The target is a U-box domain-containing protein from Emiliania huxleyi.

Target sequence: MAVAKRPPSVEEEEPPADFVCPITTEVMSDPVMAADGQSYERMAIERWLATKSTSPLTGEELEFTRLFPNHTLRRVIRQWQETARS

Starting nanobody, numbered sequentially along the chain: QVQLQESGGGLVQAGGSLRLSCTTSGFTSSINRVSWFRQAPGEEREFVGAILLKNGDTDYADSVKGRFTISRDNAKNTFYLQMNSLKTEDTAVYYCAALAFLEDNPSRLSHYWGQGTQVTVSS

Computed backbone of the complex, before any changes:
Amino acid sequence: MAVAKRPPSVEEEEPPADFVCPITTEVMSDPVMAADGQSYERMAIERWLATKSTSPLTGEELEFTRLFPNHTLRRVIRQWQETARS
Amino acid sequence: QVQLQESGGGLVQAGGSLRLSCTTSGFTSSINRVSWFRQAPGEEREFVGAILLKNGDTDYADSVKGRFTISRDNAKNTFYLQMNSLKTEDTAVYYCAALAFLEDNPSRLSHYWGQGTQVTVSS
Repeated sequence: MAVAKRPPSVEEEEPPADFVCPITTEVMSDPVMAADGQSYERMAIERWLATKSTSPLTGEELEFTRLFPNHTLRRVIRQWQETARS
Repeated sequence: QVQLQESGGGLVQAGGSLRLSCTTSGFTSSINRVSWFRQAPGEEREFVGAILLKNGDTDYADSVKGRFTISRDNAKNTFYLQMNSLKTEDTAVYYCAALAFLEDNPSRLSHYWGQGTQVTVSS
């Protein structure tokens, strides 16, 4: 049986792994960086942190729960999306 | 070659139960997380739940919390989604996805997907 890297409903070019949220598995629209040094979709990591104080990737306690917008990553993602749609 | 295969889908009456399986193979790097998603016709894909392999932590969407449970078998190659108290709105194609480190760049993570299994809940 064939294994698809992405669900069949995706018609677009495969996004770079760095653009994909580890929690949602979707390309991020509002990437924010957490204390573990990873970027996540803001809504997803905020939902996670509402009940947990651990990294979604390591399971270890985060040094802090404040999140920082990743403006560079957001720009690069949008740039890639504009090119893929052309 | 990395593979994920979902199985266990089918037709079930509302209020019933069903267990889906996600069998993984070909991973040379550690799997970080296994997640379940679902998609009904004409709707966007919806997160269902996930398990972090390092410590077994689970997370569930509010719509399924208390009804669905994710677990892993002793062989560590198969992940289950136990669905209890099923409702007609649970009807969808269910997908499993694994987050794992890339072989050629172990500091990077990528998602791998199965093909999906249909679950239909009749009233």

All structures and binding effects described here are computed predictions, and none has been measured in an experiment.

## Step 1: Position 33

In the binder's CDR1 loop, Arg33 hydrogen-bonds to the backbone of target Pro56. What does p.Arg33Asn do?

Result: Predicted affinity falls, and the starting design remains the parent, the best so far. The variant cannot be placed on the target with confidence. Asparagine can donate hydrogen bonds but is probably too short to reach this partner.

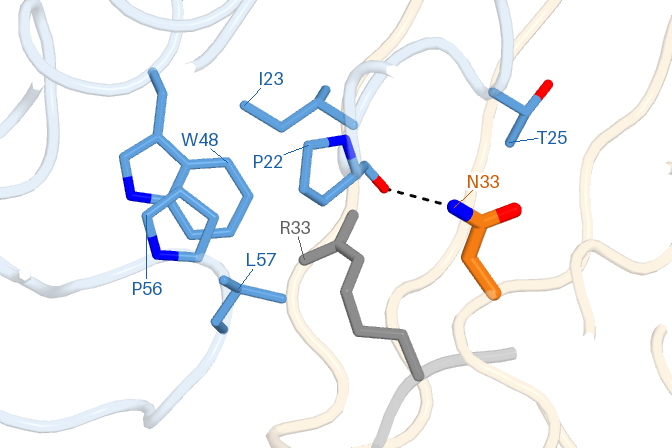
The p.Arg33Asn change, with the old side chain gray, the new one orange, and target residues including Pro56 and Leu57 blue. The close-ups each come from a single predicted structure, whose polar contacts are dashed; the discussion ignores those that don't recur across predictions.

## Step 2: Positions 59 and 111

Asp59 in CDR2 lies against target Trp48. His111 in CDR3 touches target Pro22 and Thr25 and hydrogen-bonds to the Pro22 backbone. How does p.Asp59Tyr + p.His111Ser fare?

Result: The pair scores below the parent and yields no reliable binding geometry. Serine may leave a gap, or tyrosine may crowd its neighbours, but their effects cannot be separated.

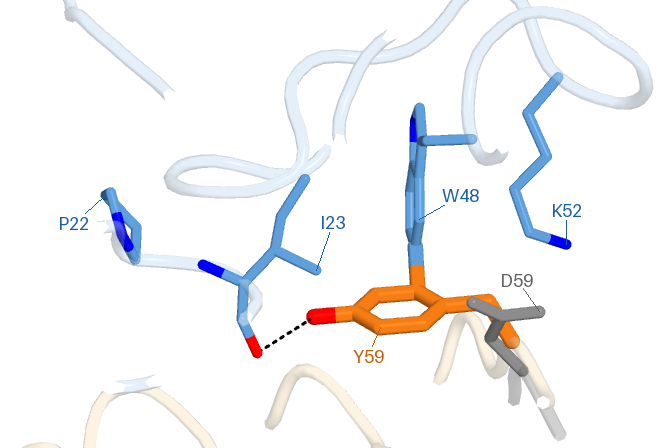
The p.Asp59Tyr change, with target Pro22, Ile23, Trp48 and Lys52.

## Step 3: Positions 54 and 111

Lys54 in CDR2 forms a salt bridge with target Glu60, while binder His111 meets target Pro22 and Thr25. What follows from p.Lys54Tyr + p.His111Ala?

Result: The predicted effect is negative, and the binder's placement is uncertain. Tyrosine lacks the positive charge, and alanine lacks both the ring and the side-chain hydrogen bond. Either loss could be responsible.

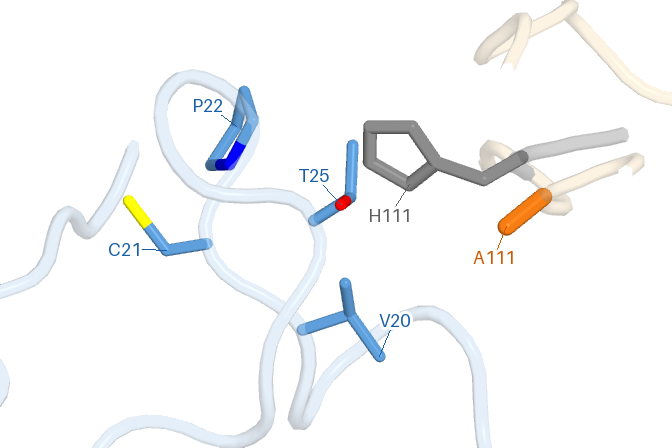
The p.His111Ala change, with target Val20, Cys21, Pro22 and Thr25.

## Step 4: Positions 32 and 54

Asn32 in CDR1 rests against target Leu57 and hydrogen-bonds to its backbone, and binder Lys54 pairs with target Glu60. How does p.Asn32Leu + p.Lys54His compare with the parent?

Result: It comes out behind in the prediction, with no dependable structure of the complex. Leucine's side chain cannot hydrogen-bond, and histidine is shorter than lysine and mostly neutral. This step alone cannot tell which matters.

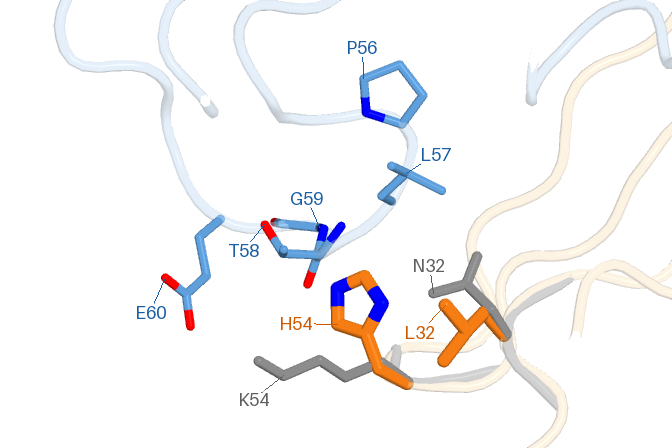
The p.Asn32Leu + p.Lys54His variant laid onto the parent's pose, with target Pro56 through Glu60.

## Step 5: Position 110

Ser110 in CDR3 only grazes target Ala17. What is the effect of p.Ser110Trp?

Result: The change is expected to reduce affinity. No clear binding arrangement emerges, so it is only an inference that the large indole ring fits poorly here.

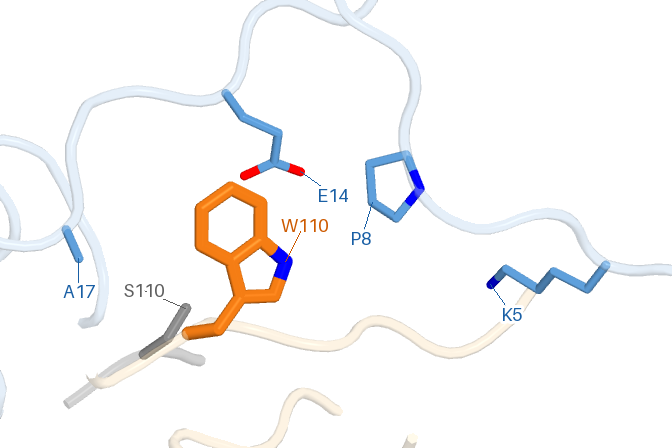
The p.Ser110Trp change, with target Lys5, Pro8, Glu14 and Ala17.

## Step 6: Position 112

Tyr112 in CDR3 makes no lasting contact with the target. What happens with p.Tyr112Gln?

Result: Predicted affinity is about the same, and the parent is kept. Glutamine does not engage the target either. Binder Leu109 loses contact with target Leu57, and binder Trp113 with target Arg6, while binder Arg45 no longer sits near the like charge of Arg6. Lost packing and eased repulsion may cancel, or both may matter little.

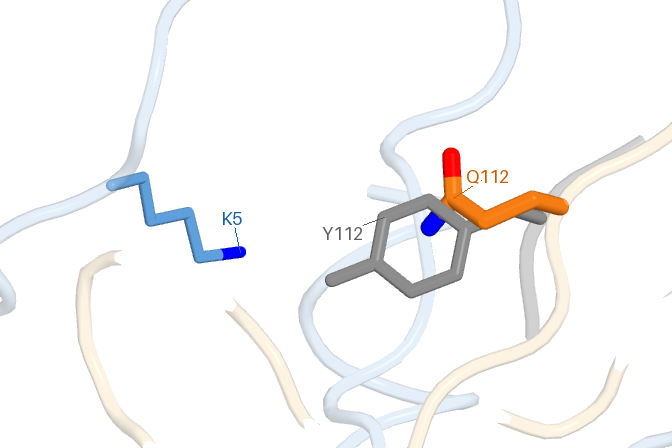
The p.Tyr112Gln change, with target Lys5.

## Step 7: Position 59

Binder Asp59 touches target Trp48. How does p.Asp59Trp fare?

Result: The variant scores below the parent and has no well-defined position on the target. An aromatic neighbour does not guarantee useful stacking. The site may lack room for another ring, or may prefer a negative charge.

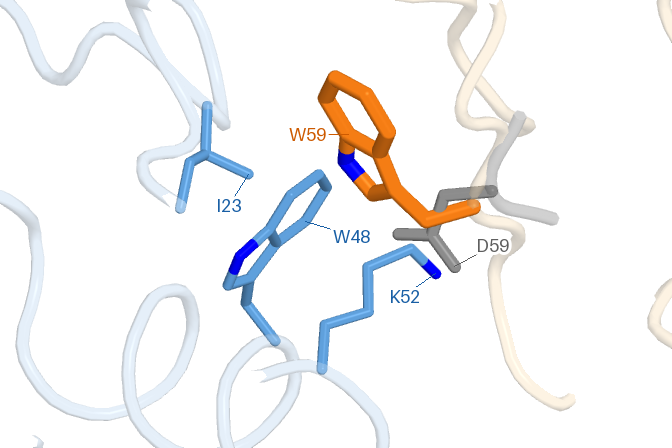
The p.Asp59Trp change, with target Ile23, Trp48 and Lys52.

## Step 8: Position 32

Binder Asn32 meets target Leu57 through packing and a hydrogen bond to its backbone. What does p.Asn32Leu do alone?

Result: Predicted affinity rises sharply, and this variant becomes the parent. Leu32 itself only brushes Leu57. Elsewhere, binder Leu52 gains contacts with target Trp48 and Pro56, while binder Leu109 loses its contact with Leu57. Removing asparagine may let CDR2 settle more closely against the target. The comparison also suggests that p.Lys54His is the harmful change in step 4.

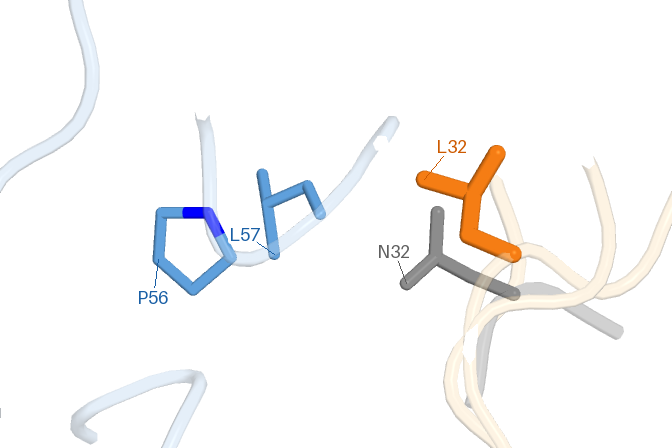
The p.Asn32Leu change, with target Pro56 and Leu57.

## Step 9: Positions 52 and 54

In the parent's CDR2, Leu52 sits against target Trp48 and Pro56, and Lys54 lies along target Glu60, forming a salt bridge. What comes of p.Leu52Tyr + p.Lys54Tyr?

Result: The pair comes out far behind in the prediction, and the complex is poorly defined. Crowding at position 52, loss of charge at 54, or both could explain it.

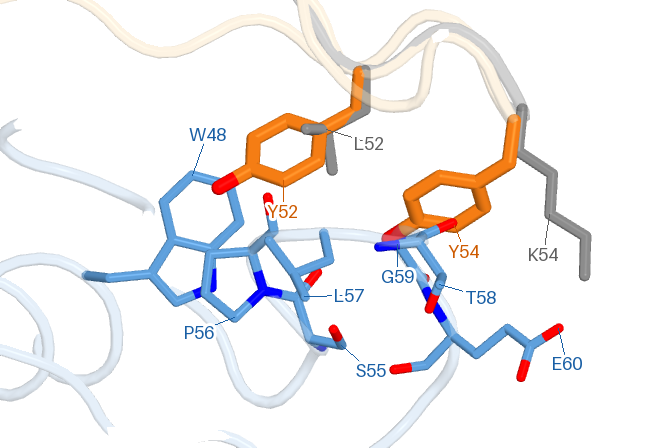
The p.Leu52Tyr + p.Lys54Tyr variant laid onto the parent's pose, with target residues including Trp48, Pro56 and Glu60.

## Step 10: Position 32

Binder Leu32 lightly touches target Leu57. How does its isomer perform in p.Leu32Ile?

Result: The predicted effect is negative, so leucine stays. Ile32 makes fuller contact with Leu57, which leaves the decline unexplained by the contacts. Closer packing at one residue need not improve the whole interface.

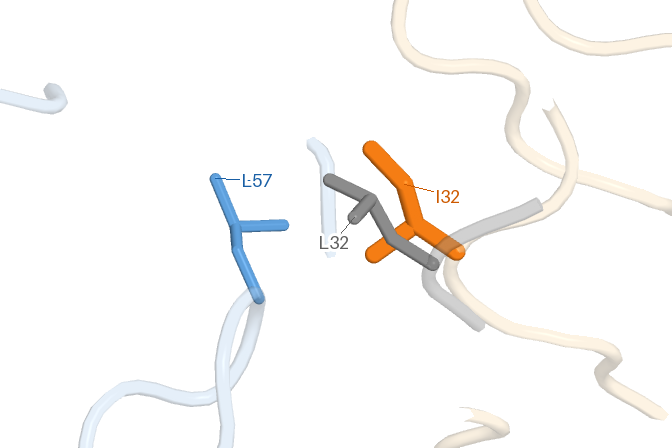
The p.Leu32Ile change, with target Leu57.

## Step 11: Position 110

In the current parent, Ser110 has no persistent target contact. What does p.Ser110Arg do?

Result: The change is expected to enhance affinity and is carried forward alongside Leu32. Arg110 has no steady partner in this model either. Its charge may attract the target's acidic stretch, Glu11 through Glu14, from a distance, and its flexible chain may be easier to accommodate than the tryptophan of step 5.

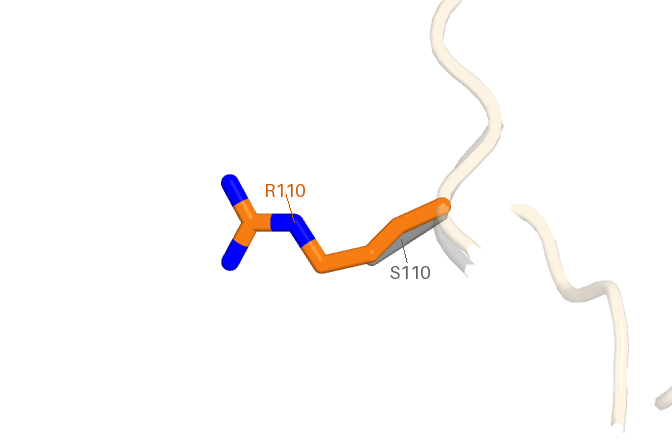
The p.Ser110Arg change, with no target residue close enough to be drawn.

## Step 12: Position 111

Binder His111 nestles against target Pro22 and Thr25 and hydrogen-bonds to the Pro22 backbone. What is the effect of p.His111Trp?

Result: Predicted affinity falls steeply. Trp111 keeps both packing partners and adds target Ile23, but its hydrogen bond moves to the backbone of target Cys21. Binder Arg33 also gains contact with Ile23, while the salt bridge from binder Asp57 to target Lys52 disappears. The bigger ring may shift the binder, costing polar interactions worth more than the added packing.

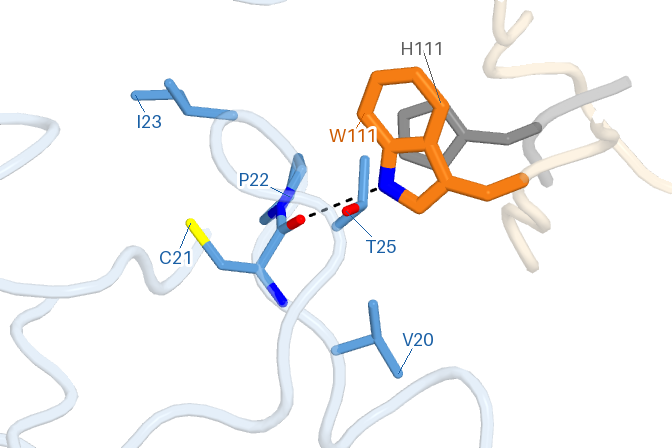
The p.His111Trp change, with target residues including Cys21, Pro22, Ile23 and Thr25.

## Step 13: Position 33

Binder Arg33 still hydrogen-bonds to the backbone of target Pro56. How does p.Arg33Gln fare?

Result: It scores far below the parent, without a trustworthy placement on the target. Both asparagine and glutamine fall short here, suggesting that the position needs arginine's reach, its charge, or both.

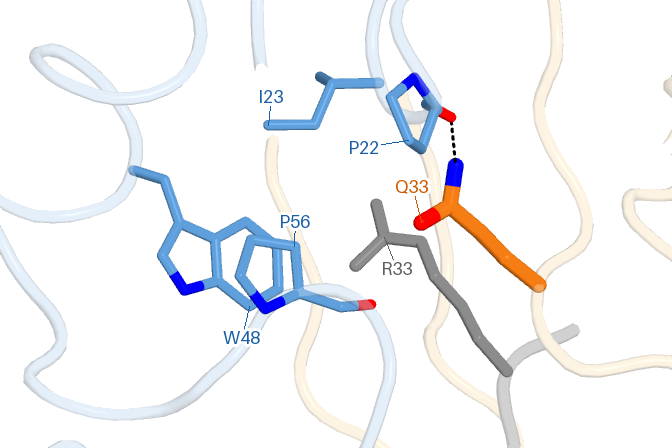
The p.Arg33Gln change, with target Pro22, Ile23, Trp48 and Pro56.

## Step 14: Position 52

Binder Leu52 now contacts target Trp48, Pro56 and Leu57. What happens with p.Leu52Trp?

Result: The predicted effect is strongly negative, and the binding geometry is unresolved. Leucine probably fills this hydrophobic patch already, leaving too little space for an aromatic ring. That would also fit the tyrosine variant in step 9.

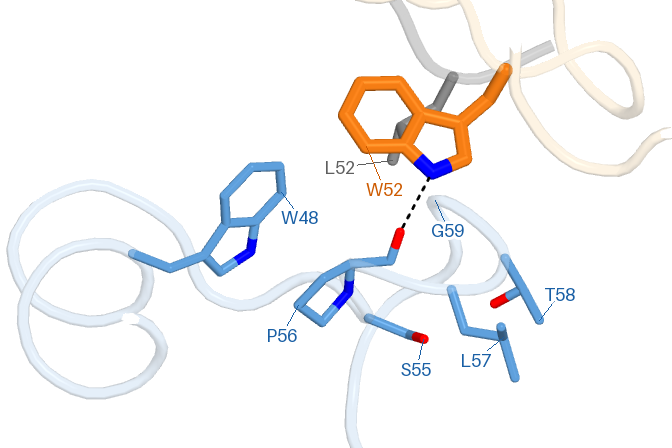
The p.Leu52Trp change, with target residues including Trp48, Pro56 and Leu57.

## Step 15: Position 32

Binder Leu32 makes only glancing contact with target Leu57. What does p.Leu32Thr do?

Result: The variant comes out about level in the prediction, and the parent keeps leucine. Thr32 also just skims Leu57, which gains a contact from binder Leu99. Since small, polar threonine matches leucine while isoleucine does worse, hydrophobicity alone cannot explain this position.

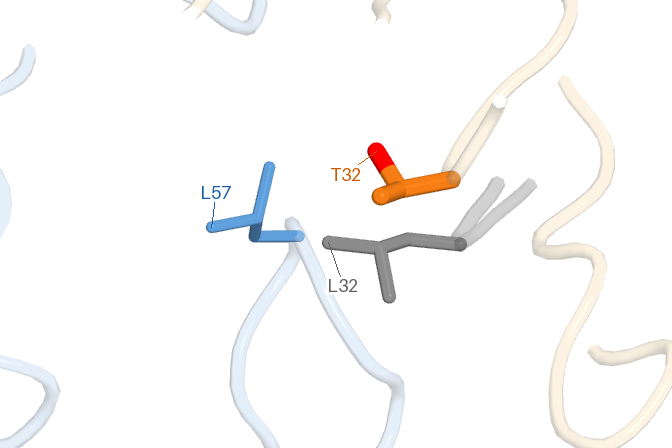
The p.Leu32Thr change, with target Leu57.

## Step 16: Position 108

Arg108 in CDR3 forms a salt bridge with target Asp18. How does p.Arg108Trp compare with the parent?

Result: Predicted affinity falls, so arginine stays. Trp108 scarcely reaches Asp18. The likely cost is the lost charge pair, which a neutral ring cannot replace.

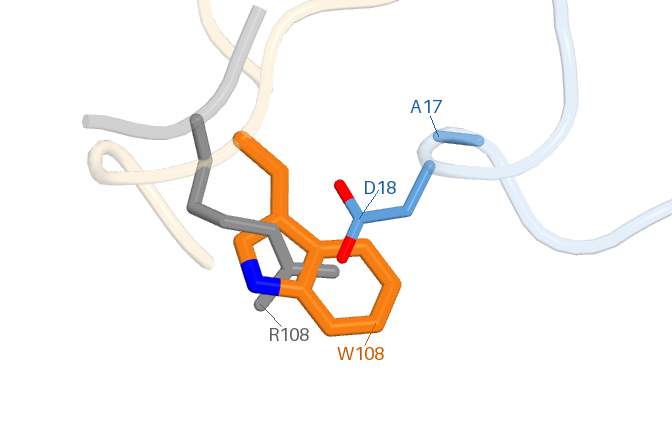
The p.Arg108Trp change, with target Ala17 and Asp18.

## Step 17: Positions 101 and 107

Neither Phe101 nor Ser107 in CDR3 touches the target consistently. What follows from p.Phe101Arg + p.Ser107Arg?

Result: The pair scores above the parent, and both changes are kept. Neither arginine finds a stable partner, so direct contacts do not explain the gain. Longer-range attraction to acidic target residues is plausible, but neither change can be credited alone.

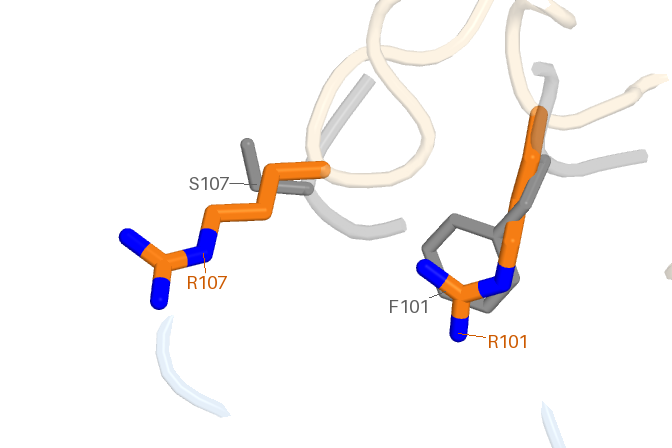
The p.Phe101Arg + p.Ser107Arg changes, with no target residue close enough to be drawn.

## The final design

The best design overall carries p.Asn32Leu + p.Phe101Arg + p.Ser107Arg + p.Ser110Arg. It comes out far ahead of the start in the prediction, and its interface is modelled with confidence. In this complex, binder Arg110 forms a salt bridge with target Glu14, consistent with the attraction proposed in step 11.

Final sequence: QVQLQESGGGLVQAGGSLRLSCTTSGFTSSILRVSWFRQAPGEEREFVGAILLKNGDTDYADSVKGRFTISRDNAKNTFYLQMNSLKTEDTAVYYCAALARLEDNPRRLRHYWGQGTQVTVSS

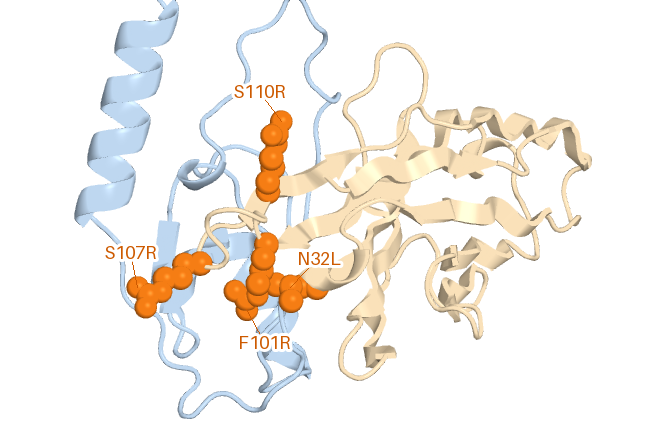
The whole final complex, with the target pale blue, the binder pale orange, and side chains that differ from the start as orange spheres.

## What this target wants from a binder

The predictions favor a closely fitted centre. Binder Leu52 supplies a medium-sized aliphatic side chain for target Trp48, Pro56 and Leu57. Binder Arg33 offers a long hydrogen-bond donor to the backbone of target Pro56, and binder His111 a compact ring that bonds to the backbone of target Pro22. Binder Phe37, Leu99, Leu109 and Trp113 add packing, though none is varied here.

Around this centre, the predictions favor complementary charges: binder Lys54, Arg108 and Arg110 for target Glu60, Asp18 and Glu14 respectively, and binder Asp57 and Asp59 for target Lys52 and Arg47. Arginines at binder positions 101 and 107 help when introduced together. At position 32, leucine is strongly preferred to asparagine, and threonine does about as well as leucine.

The predictions argue against shortening binder Arg33, giving up its neighbouring loops' salt bridges, or adding aromatic bulk. Tryptophan lowers predicted affinity at binder positions 52, 59, 108, 110 and 111, even where it makes additional contacts.